# Substitutions in a minibinder against a Holliday junction endonuclease

The target is the endonuclease subunit of the bacterial Holliday junction resolvasome RuvABC.

Target sequence: MNKPTAFIGIDPGKSGAIALLAEDAAQVQVLDYPGTPDIAASIVRDWCAGFRVLLCALERVQAFPKQGASSTFVFGTNYGIWQGILATLGVPHVMPTPREWQKGLVRKTDGTDPKGRTLAVARRLFPPAQFPAVDISRKKHDGRADALLLAWWARKQTVSQ

Starting binder sequence: MTRDERLRFHVRVAIRMLREGGAEEVPLNWEGKNVTLTLAPDDTTPNAEVEERFVALIERALQ

The predicted pose of the binder on its target:
Amino acid sequence: MNKPTAFIGIDPGKSGAIALLAEDAAQVQVLDYPGTPDIAASIVRDWCAGFRVLLCALERVQAFPKQGASSTFVFGTNYGIWQGILATLGVPHVMPTPREWQKGLVRKTDGTDPKGRTLAVARRLFPPAQFPAVDISRKKHDGRADALLLAWWARKQTVSQ
Amino acid sequence: MTRDERLRFHVRVAIRMLREGGAEEVPLNWEGKNVTLTLAPDDTTPNAEVEERFVALIERALQ
């Protein structure tokens, strides 16, 4: 019995999210970061039990020089938690930059600011009538939108030329 | 997808990231091993040949 193929997208950070997108694009799940590493690991483990995860895109983010030391540490800790979970569970993953995964997917005409652009694109790809379990209806859901688009980018690698 | 097809898929993703995405290196976790893939910025080797090089590198690291 073969497991269906799926892709994972991760928007790191405590306000981030994780998404799963089946190869047929009909099955999608998105969850906010649960706040604890054990629950985060359980999510990935459960998805690996139900799907063959072909590729996970964990967004590579850049520290800005003006970021505070405490904020940088908290973010780095979360990023490391995801890397450790993926490595331990044997989930193949890459770390695309925002420029790389947005190329050809998110355009300036999609909105006036970066968060608005990714929300708009995600809402077009995952309309609520077709995907009622996907809630990206609010401005604060940009982490969910990013995770969904990262999963989409990972899936696109199977069909890109 | 066969195991070889999956490996080559990941290698092609890594090549795109190195040549088009601006990545200096691509760490890849494959079958429990971490392999870091790199390509010199001025390397003009065709992608198909780079693919064979990376596949061989990963397979050697597993054995």

Every structure and effect described here comes from a computational prediction of the interface, and none has been measured.

## Trial 1: G21D

The starting binder is the first parent, and the predicted effect of G21D on it is negative. Binder G21 lies in a loop that only grazes target E100. With aspartate there, the binder cannot be placed reliably on the target, so there are no new contacts to explain the loss. The parent keeps its glycine.

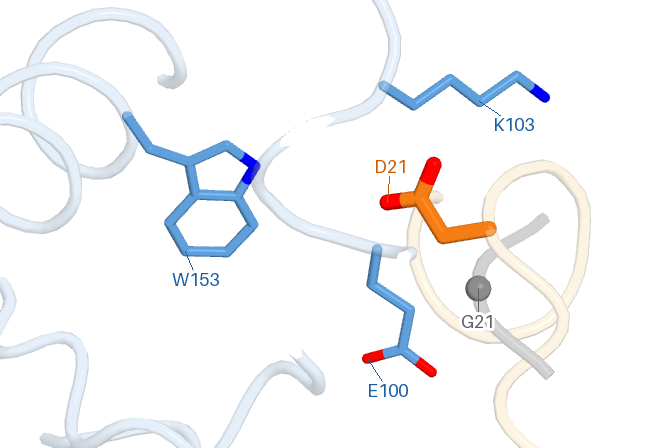
Binder substitution G21D is shown with the old residue in gray, the new side chain in orange, and target E100, K103 and W153 in blue. Here and below, any dashes link polar atoms that lie close in one sampled model; a bond that most other predictions lack is treated as absent in the text.

## Trial 2: I58V

I58V leaves computed binding about where it was. The substitution removes one methyl group from a side chain in the binder's second helix, where neither residue makes lasting contact with the target. Elsewhere, binder V13 loses its contact with target V94 at no evident cost. The parent is unchanged.

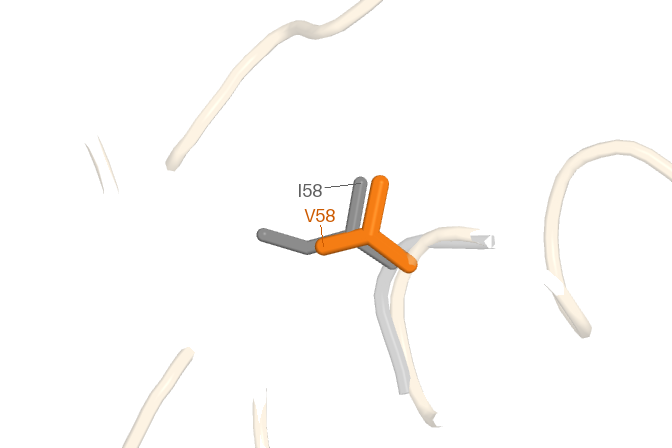
Binder substitution I58V is shown with no target residue near enough to draw.

## Trial 3: F9Y

The F9Y variant is expected to be a much weaker binder. F9 projects from the binder's first helix and rests against target L54, L55, Q157 and T158. Tyrosine adds only a hydroxyl group, yet the prediction no longer settles on a bound arrangement. A reasonable inference is that the site has no room for the hydroxyl, or buries it without a hydrogen-bond partner. F9 stays.

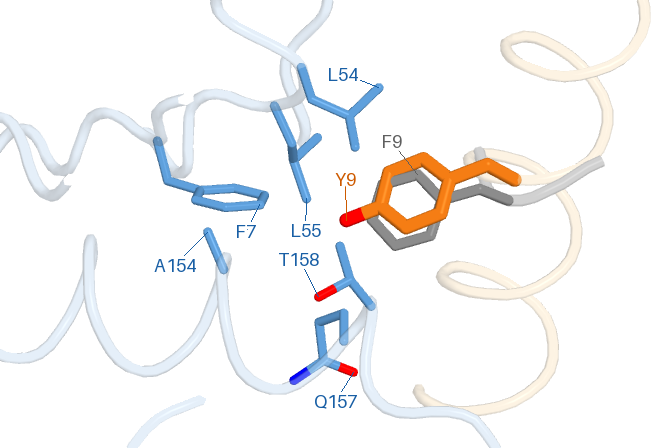
Binder substitution F9Y is shown with target F7, L54, L55, A154, Q157 and T158.

## Trial 4: R6E

With R6E, computed binding goes up. Binder R6, in the first helix, lies against target L54 but holds its positive charge close to target R52. Glutamate keeps the L54 contact and forms a salt bridge with R52, while binder R16 gains a hydrogen bond to the backbone of target Q157. Exchanging repulsion for attraction probably accounts for the gain in this parent. The R6E variant becomes the new parent.

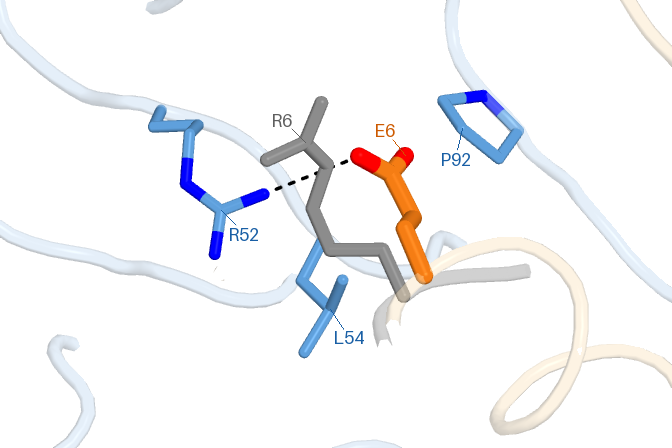
Binder substitution R6E is shown with target R52, L54 and P92.

## Trial 5: G21D

G21D, now made in the parent carrying E6, has a strongly negative predicted effect. Where glycine only brushed target E100, aspartate sits against it. The added contact brings two acidic residues together, and the binder loop also gives up the backbone freedom of glycine. Either could be costly in this parent, although the contacts do not establish the cause. The substitution is dropped.

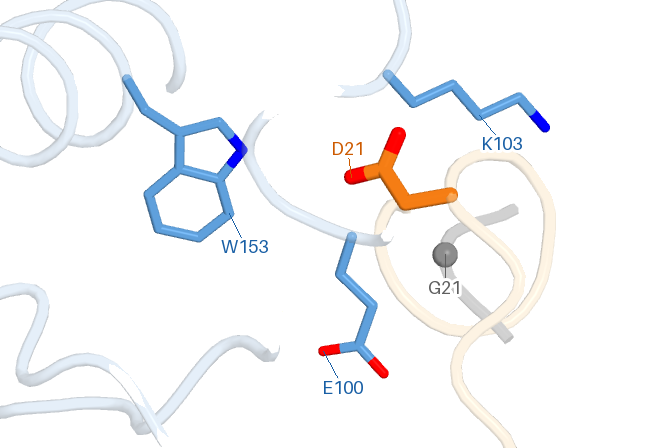
Binder substitution G21D is shown with target E100, K103 and W153.

## Trial 6: M17I

Computed binding goes down sharply with M17I. In the parent, M17 reaches from the first helix to a hydrophobic patch formed by target V94, P96 and W153. The isoleucine variant yields no dependable model of the complex. Methionine is long and flexible, whereas isoleucine is shorter and branches near the backbone, which suggests that the patch needs reach and shape as well as hydrophobicity. M17 is retained.

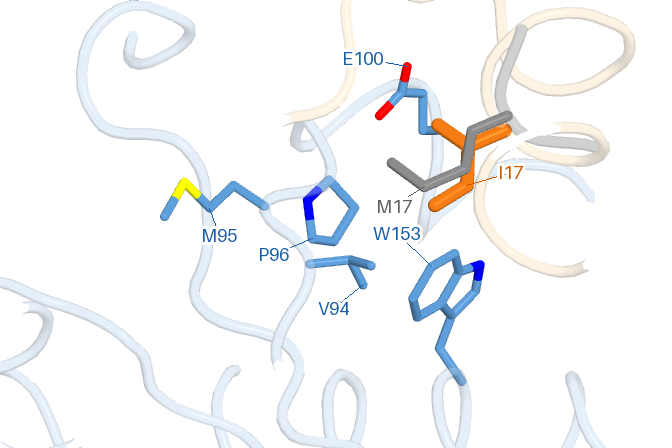
Binder substitution M17I is shown with target V94, M95, P96, E100 and W153.

## Trial 7: E5D

The predicted effect of E5D is neutral. Position 5 belongs to the binder's first helix, but neither glutamate nor aspartate engages the target consistently from there. Shortening the side chain while keeping its charge appears to disturb little, and the parent stays as it is.

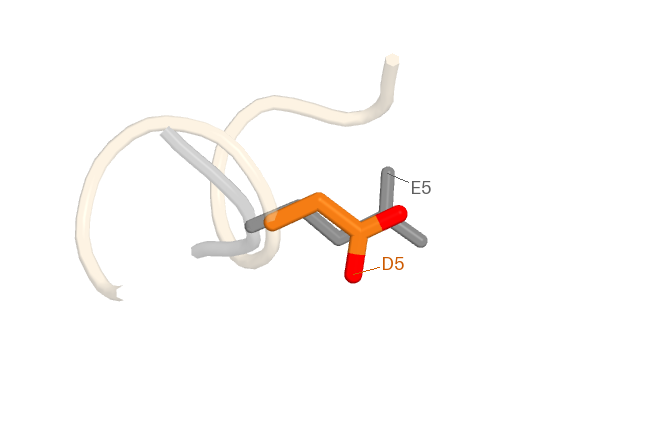
Binder substitution E5D is shown with no target residue in drawing range.

## Trial 8: E6A

E6A is expected to give a far weaker binder. Alanine lacks the carboxylate that pairs with target R52 and most of the side chain that lies along target L54, and the variant's position on the target becomes uncertain. Since alanine carries no repelling charge, the result suggests that this parent depends on what the longer side chain contributes. The parent keeps E6.

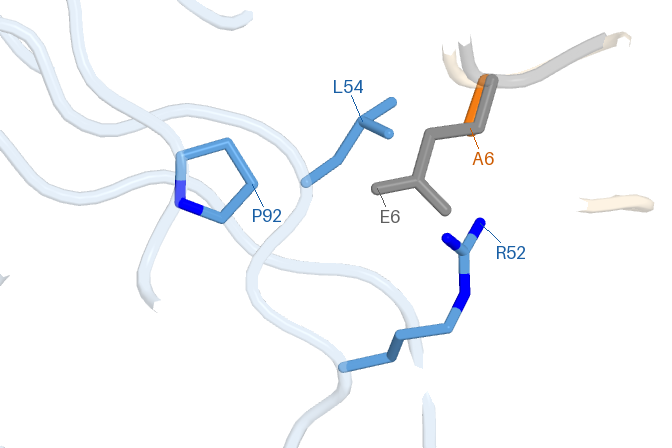
Binder substitution E6A is shown with target R52, L54 and P92.

## Trial 9: G22A

For G22A, the predicted effect is large and negative. Binder G22 is a loop residue with only a glancing contact to target E100, yet its replacement leaves no trustworthy bound structure. So slight a contact does not explain the result. The loop may need a backbone conformation that glycine adopts more easily than alanine. G22 stays.

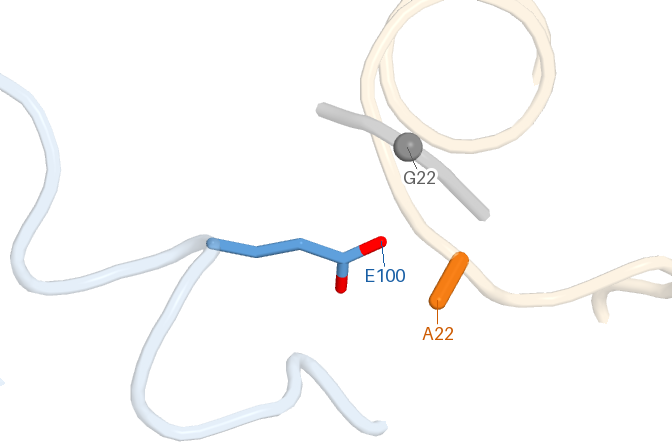
Binder substitution G22A is shown with target E100.

## Trial 10: E6D

E6D sends computed binding steeply down. Like glutamate, aspartate forms a salt bridge with target R52 and touches target L54. Contacts also appear between binder H10 and target L54, and between binder N29 and target H93, so no missing interaction accounts for the loss. One possibility is that the shorter side chain reaches R52 only by drawing the helix into a less favorable position. E6 is again retained.

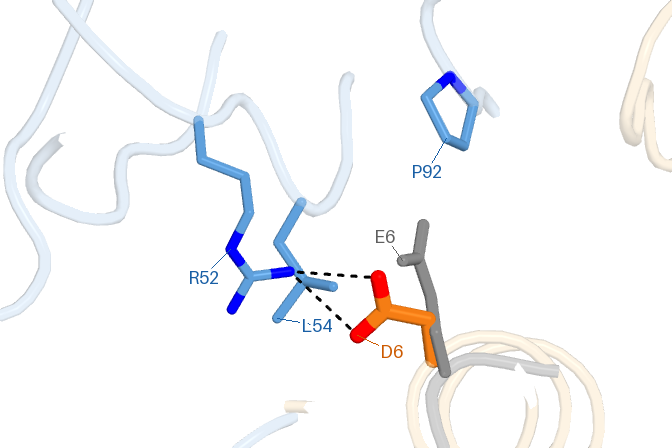
Binder substitution E6D is shown with target R52, L54 and P92.

## Trial 11: H10I

The H10I variant is expected to be a stronger binder. H10, in the binder's first helix, makes a hydrogen bond to the backbone of target L54 and touches target P92. Isoleucine gives up that bond and nestles against target L55, P92 and V94, a nonpolar surface that probably suits it better than it suits histidine.

Other parts of the interface change too. Binder E25 gains a salt bridge with target R60, and binder N29 meets target H93, with a hydrogen bond joining their backbones. The benefit may therefore come partly from better seating of the binder as a whole. H10I joins R6E in the parent.

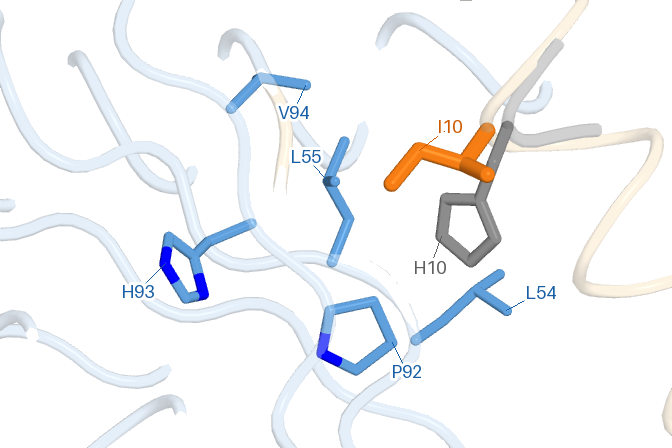
Binder substitution H10I is shown with target L54, L55, P92, H93 and V94.

## Trial 12: L28V

Computed binding goes down with L28V. L28, in the binder's first strand, skims target H93, V94 and M95. Valine remains in light contact with H93 and V94 but falls short of M95. Its shorter reach may be responsible, though such faint contacts make the inference tentative. The parent keeps L28.

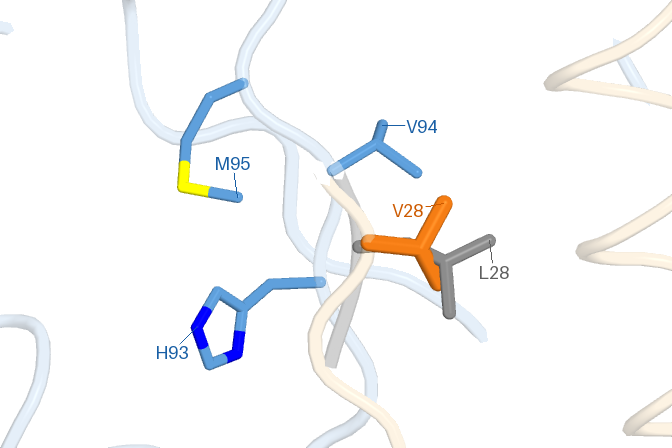
Binder substitution L28V is shown with target H93, V94 and M95.

## Trial 13: G21D

G21D, made in the parent carrying E6 and I10, has a positive predicted effect. Glycine lies at the fringe of target R99 and E100, whereas aspartate settles against E100. Binder A23 also comes to rest on target E100, and binder P27 on target R60, while binder R16 loses its hydrogen bond to the backbone of target Q157.

The same substitution was unfavorable in trials 1 and 5, and in trial 5 it also touched target E100, so that contact alone cannot explain the reversal. This parent differs from that of trial 5 only by H10I, which may seat the binder so that the altered loop can make useful contacts. G21D is carried forward.

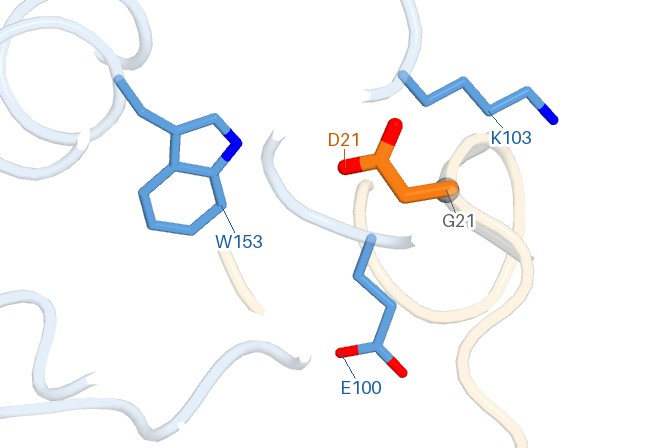
Binder substitution G21D is shown with target E100, K103 and W153.

## Trial 14: E24K

E24K makes no appreciable difference to computed binding. A lysine near target E100 might seem attractive, but this binder loop position has only marginal contact with E100, whichever charge it carries. The side chains are probably too loosely associated for the reversal to matter. Binder N29 gains a contact with target A87 without evident benefit, and the parent is unchanged.

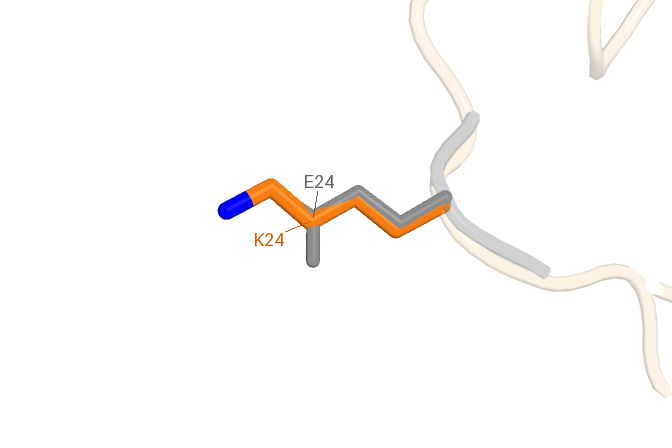
Binder substitution E24K is shown with no target residue near enough to draw.

## Trial 15: L28M

The L28M variant is expected to bind about as well as the parent. Binder L28 now rests on target V94, and methionine exchanges this for light contacts with target H93, V94 and M95. Together with the valine result, this suggests that the strand position accepts longer hydrophobic side chains more readily than a short, branched one. L28 stays.

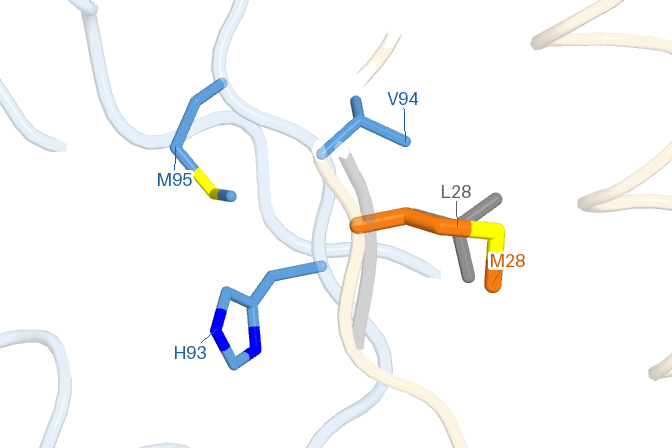
Binder substitution L28M is shown with target H93, V94 and M95.

## Trial 16: E6R

E6R restores the starting residue, and its predicted effect is neutral. Binder E6 lies against target R52 and L54 and forms a salt bridge with R52. Arginine keeps the L54 contact but again places like charges close together.

These contacts do not explain why undoing the gain of trial 4 costs so little. With I10 and D21 present, the interface may be secure enough to depend less on this charge pair. The parent keeps E6.

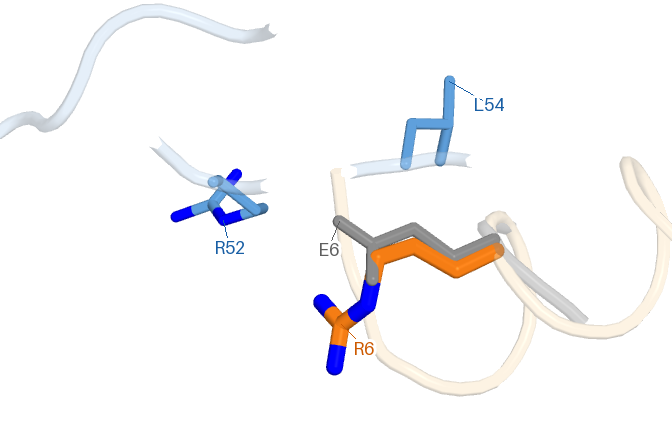
Binder substitution E6R is shown with target R52 and L54.

## Trial 17: D21P

D21P is expected to give a weaker binder. Aspartate leans on target E100, whereas proline has no persistent partner on the target. Binder A23 also parts from E100, and binder E25 loses its salt bridge with target R60.

Binder E20 trades a backbone hydrogen bond to target K103 for a salt bridge, binder R16 regains its bond to the backbone of target Q157, and binder N29 touches target A87, but these gains evidently do not compensate. The rigid proline backbone probably reshapes the loop. D21 is retained.

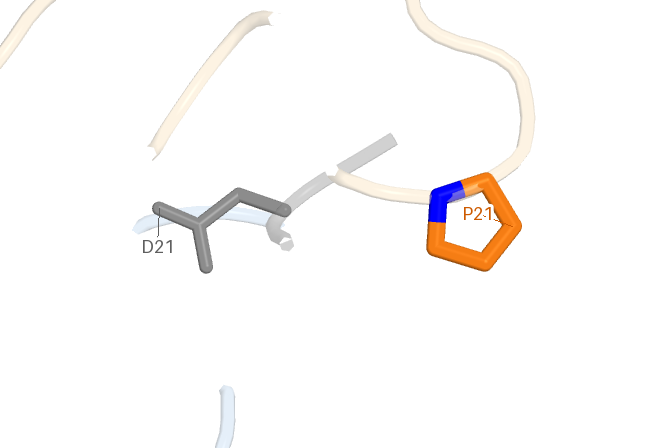
Binder substitution D21P is shown with the old binder superimposed on the new pose and no target residue near enough to draw.

## Trial 18: R16H

Computed binding holds roughly steady with R16H. R16, in the binder's first helix, forms a hydrogen bond to target Q157, which the shorter histidine scarcely reaches. Meanwhile, binder R12 gains a contact with target Q161. Either the hydrogen bond contributes little or the new contact may offset its loss. The substitution is not adopted.

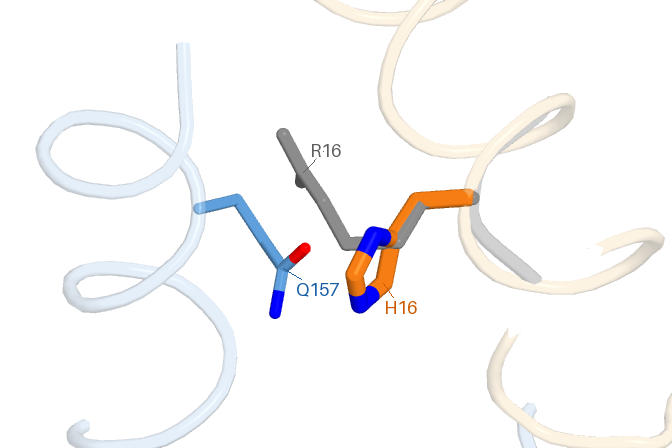
Binder substitution R16H is shown with target Q157.

## The final design

The best design overall is the parent established in trial 13, carrying R6E, H10I and G21D. Its interface is predicted with confidence, and it is expected to be a much stronger binder than the starting design.

Final binder sequence: MTRDEELRFIVRVAIRMLREDGAEEVPLNWEGKNVTLTLAPDDTTPNAEVEERFVALIERALQ

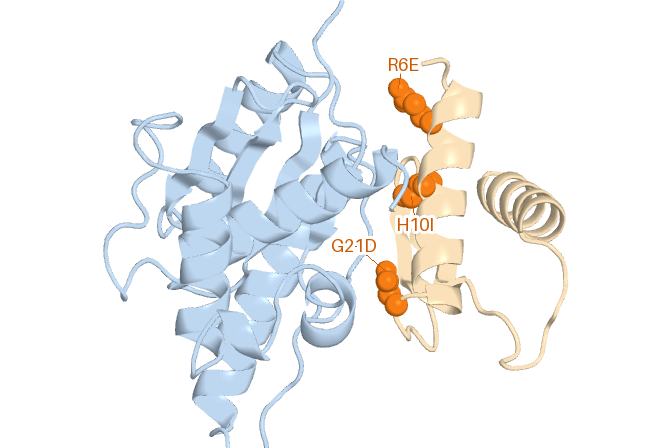
The whole final complex is shown with the target in pale blue, the binder in pale orange, and the side chains introduced by R6E, H10I and G21D as orange spheres.

## What this target wants from a binder

The predictions favor a helix that presents well-fitted hydrophobic side chains to target L54, L55, P92, V94, P96 and W153. Binder F9, I10, V13 and M17 form this face. Position 9 prefers phenylalanine to tyrosine, position 10 prefers nonpolar isoleucine to histidine, and position 17 prefers flexible methionine to isoleucine. At the edge, glutamate at position 6 pairs with target R52, although arginine does about as well once I10 and D21 are present.

Beside the helix, the modelled binder lays P27 through W30 along target P92 through M95, with leucine or methionine favored at position 28. The binder's connecting loop brings D21 and A23 to target E100, and E25 to target R60. Aspartate at position 21 is favored only in the parent that already has I10.

The predictions argue against alanine or aspartate at binder position 6, proline at 21, alanine in place of G22, and valine at 28, while the substitutions tried at 5, 16, 24 and 58 matter little. Each preference belongs to the parent in which it was tested, and is worth checking again when the surrounding interface changes.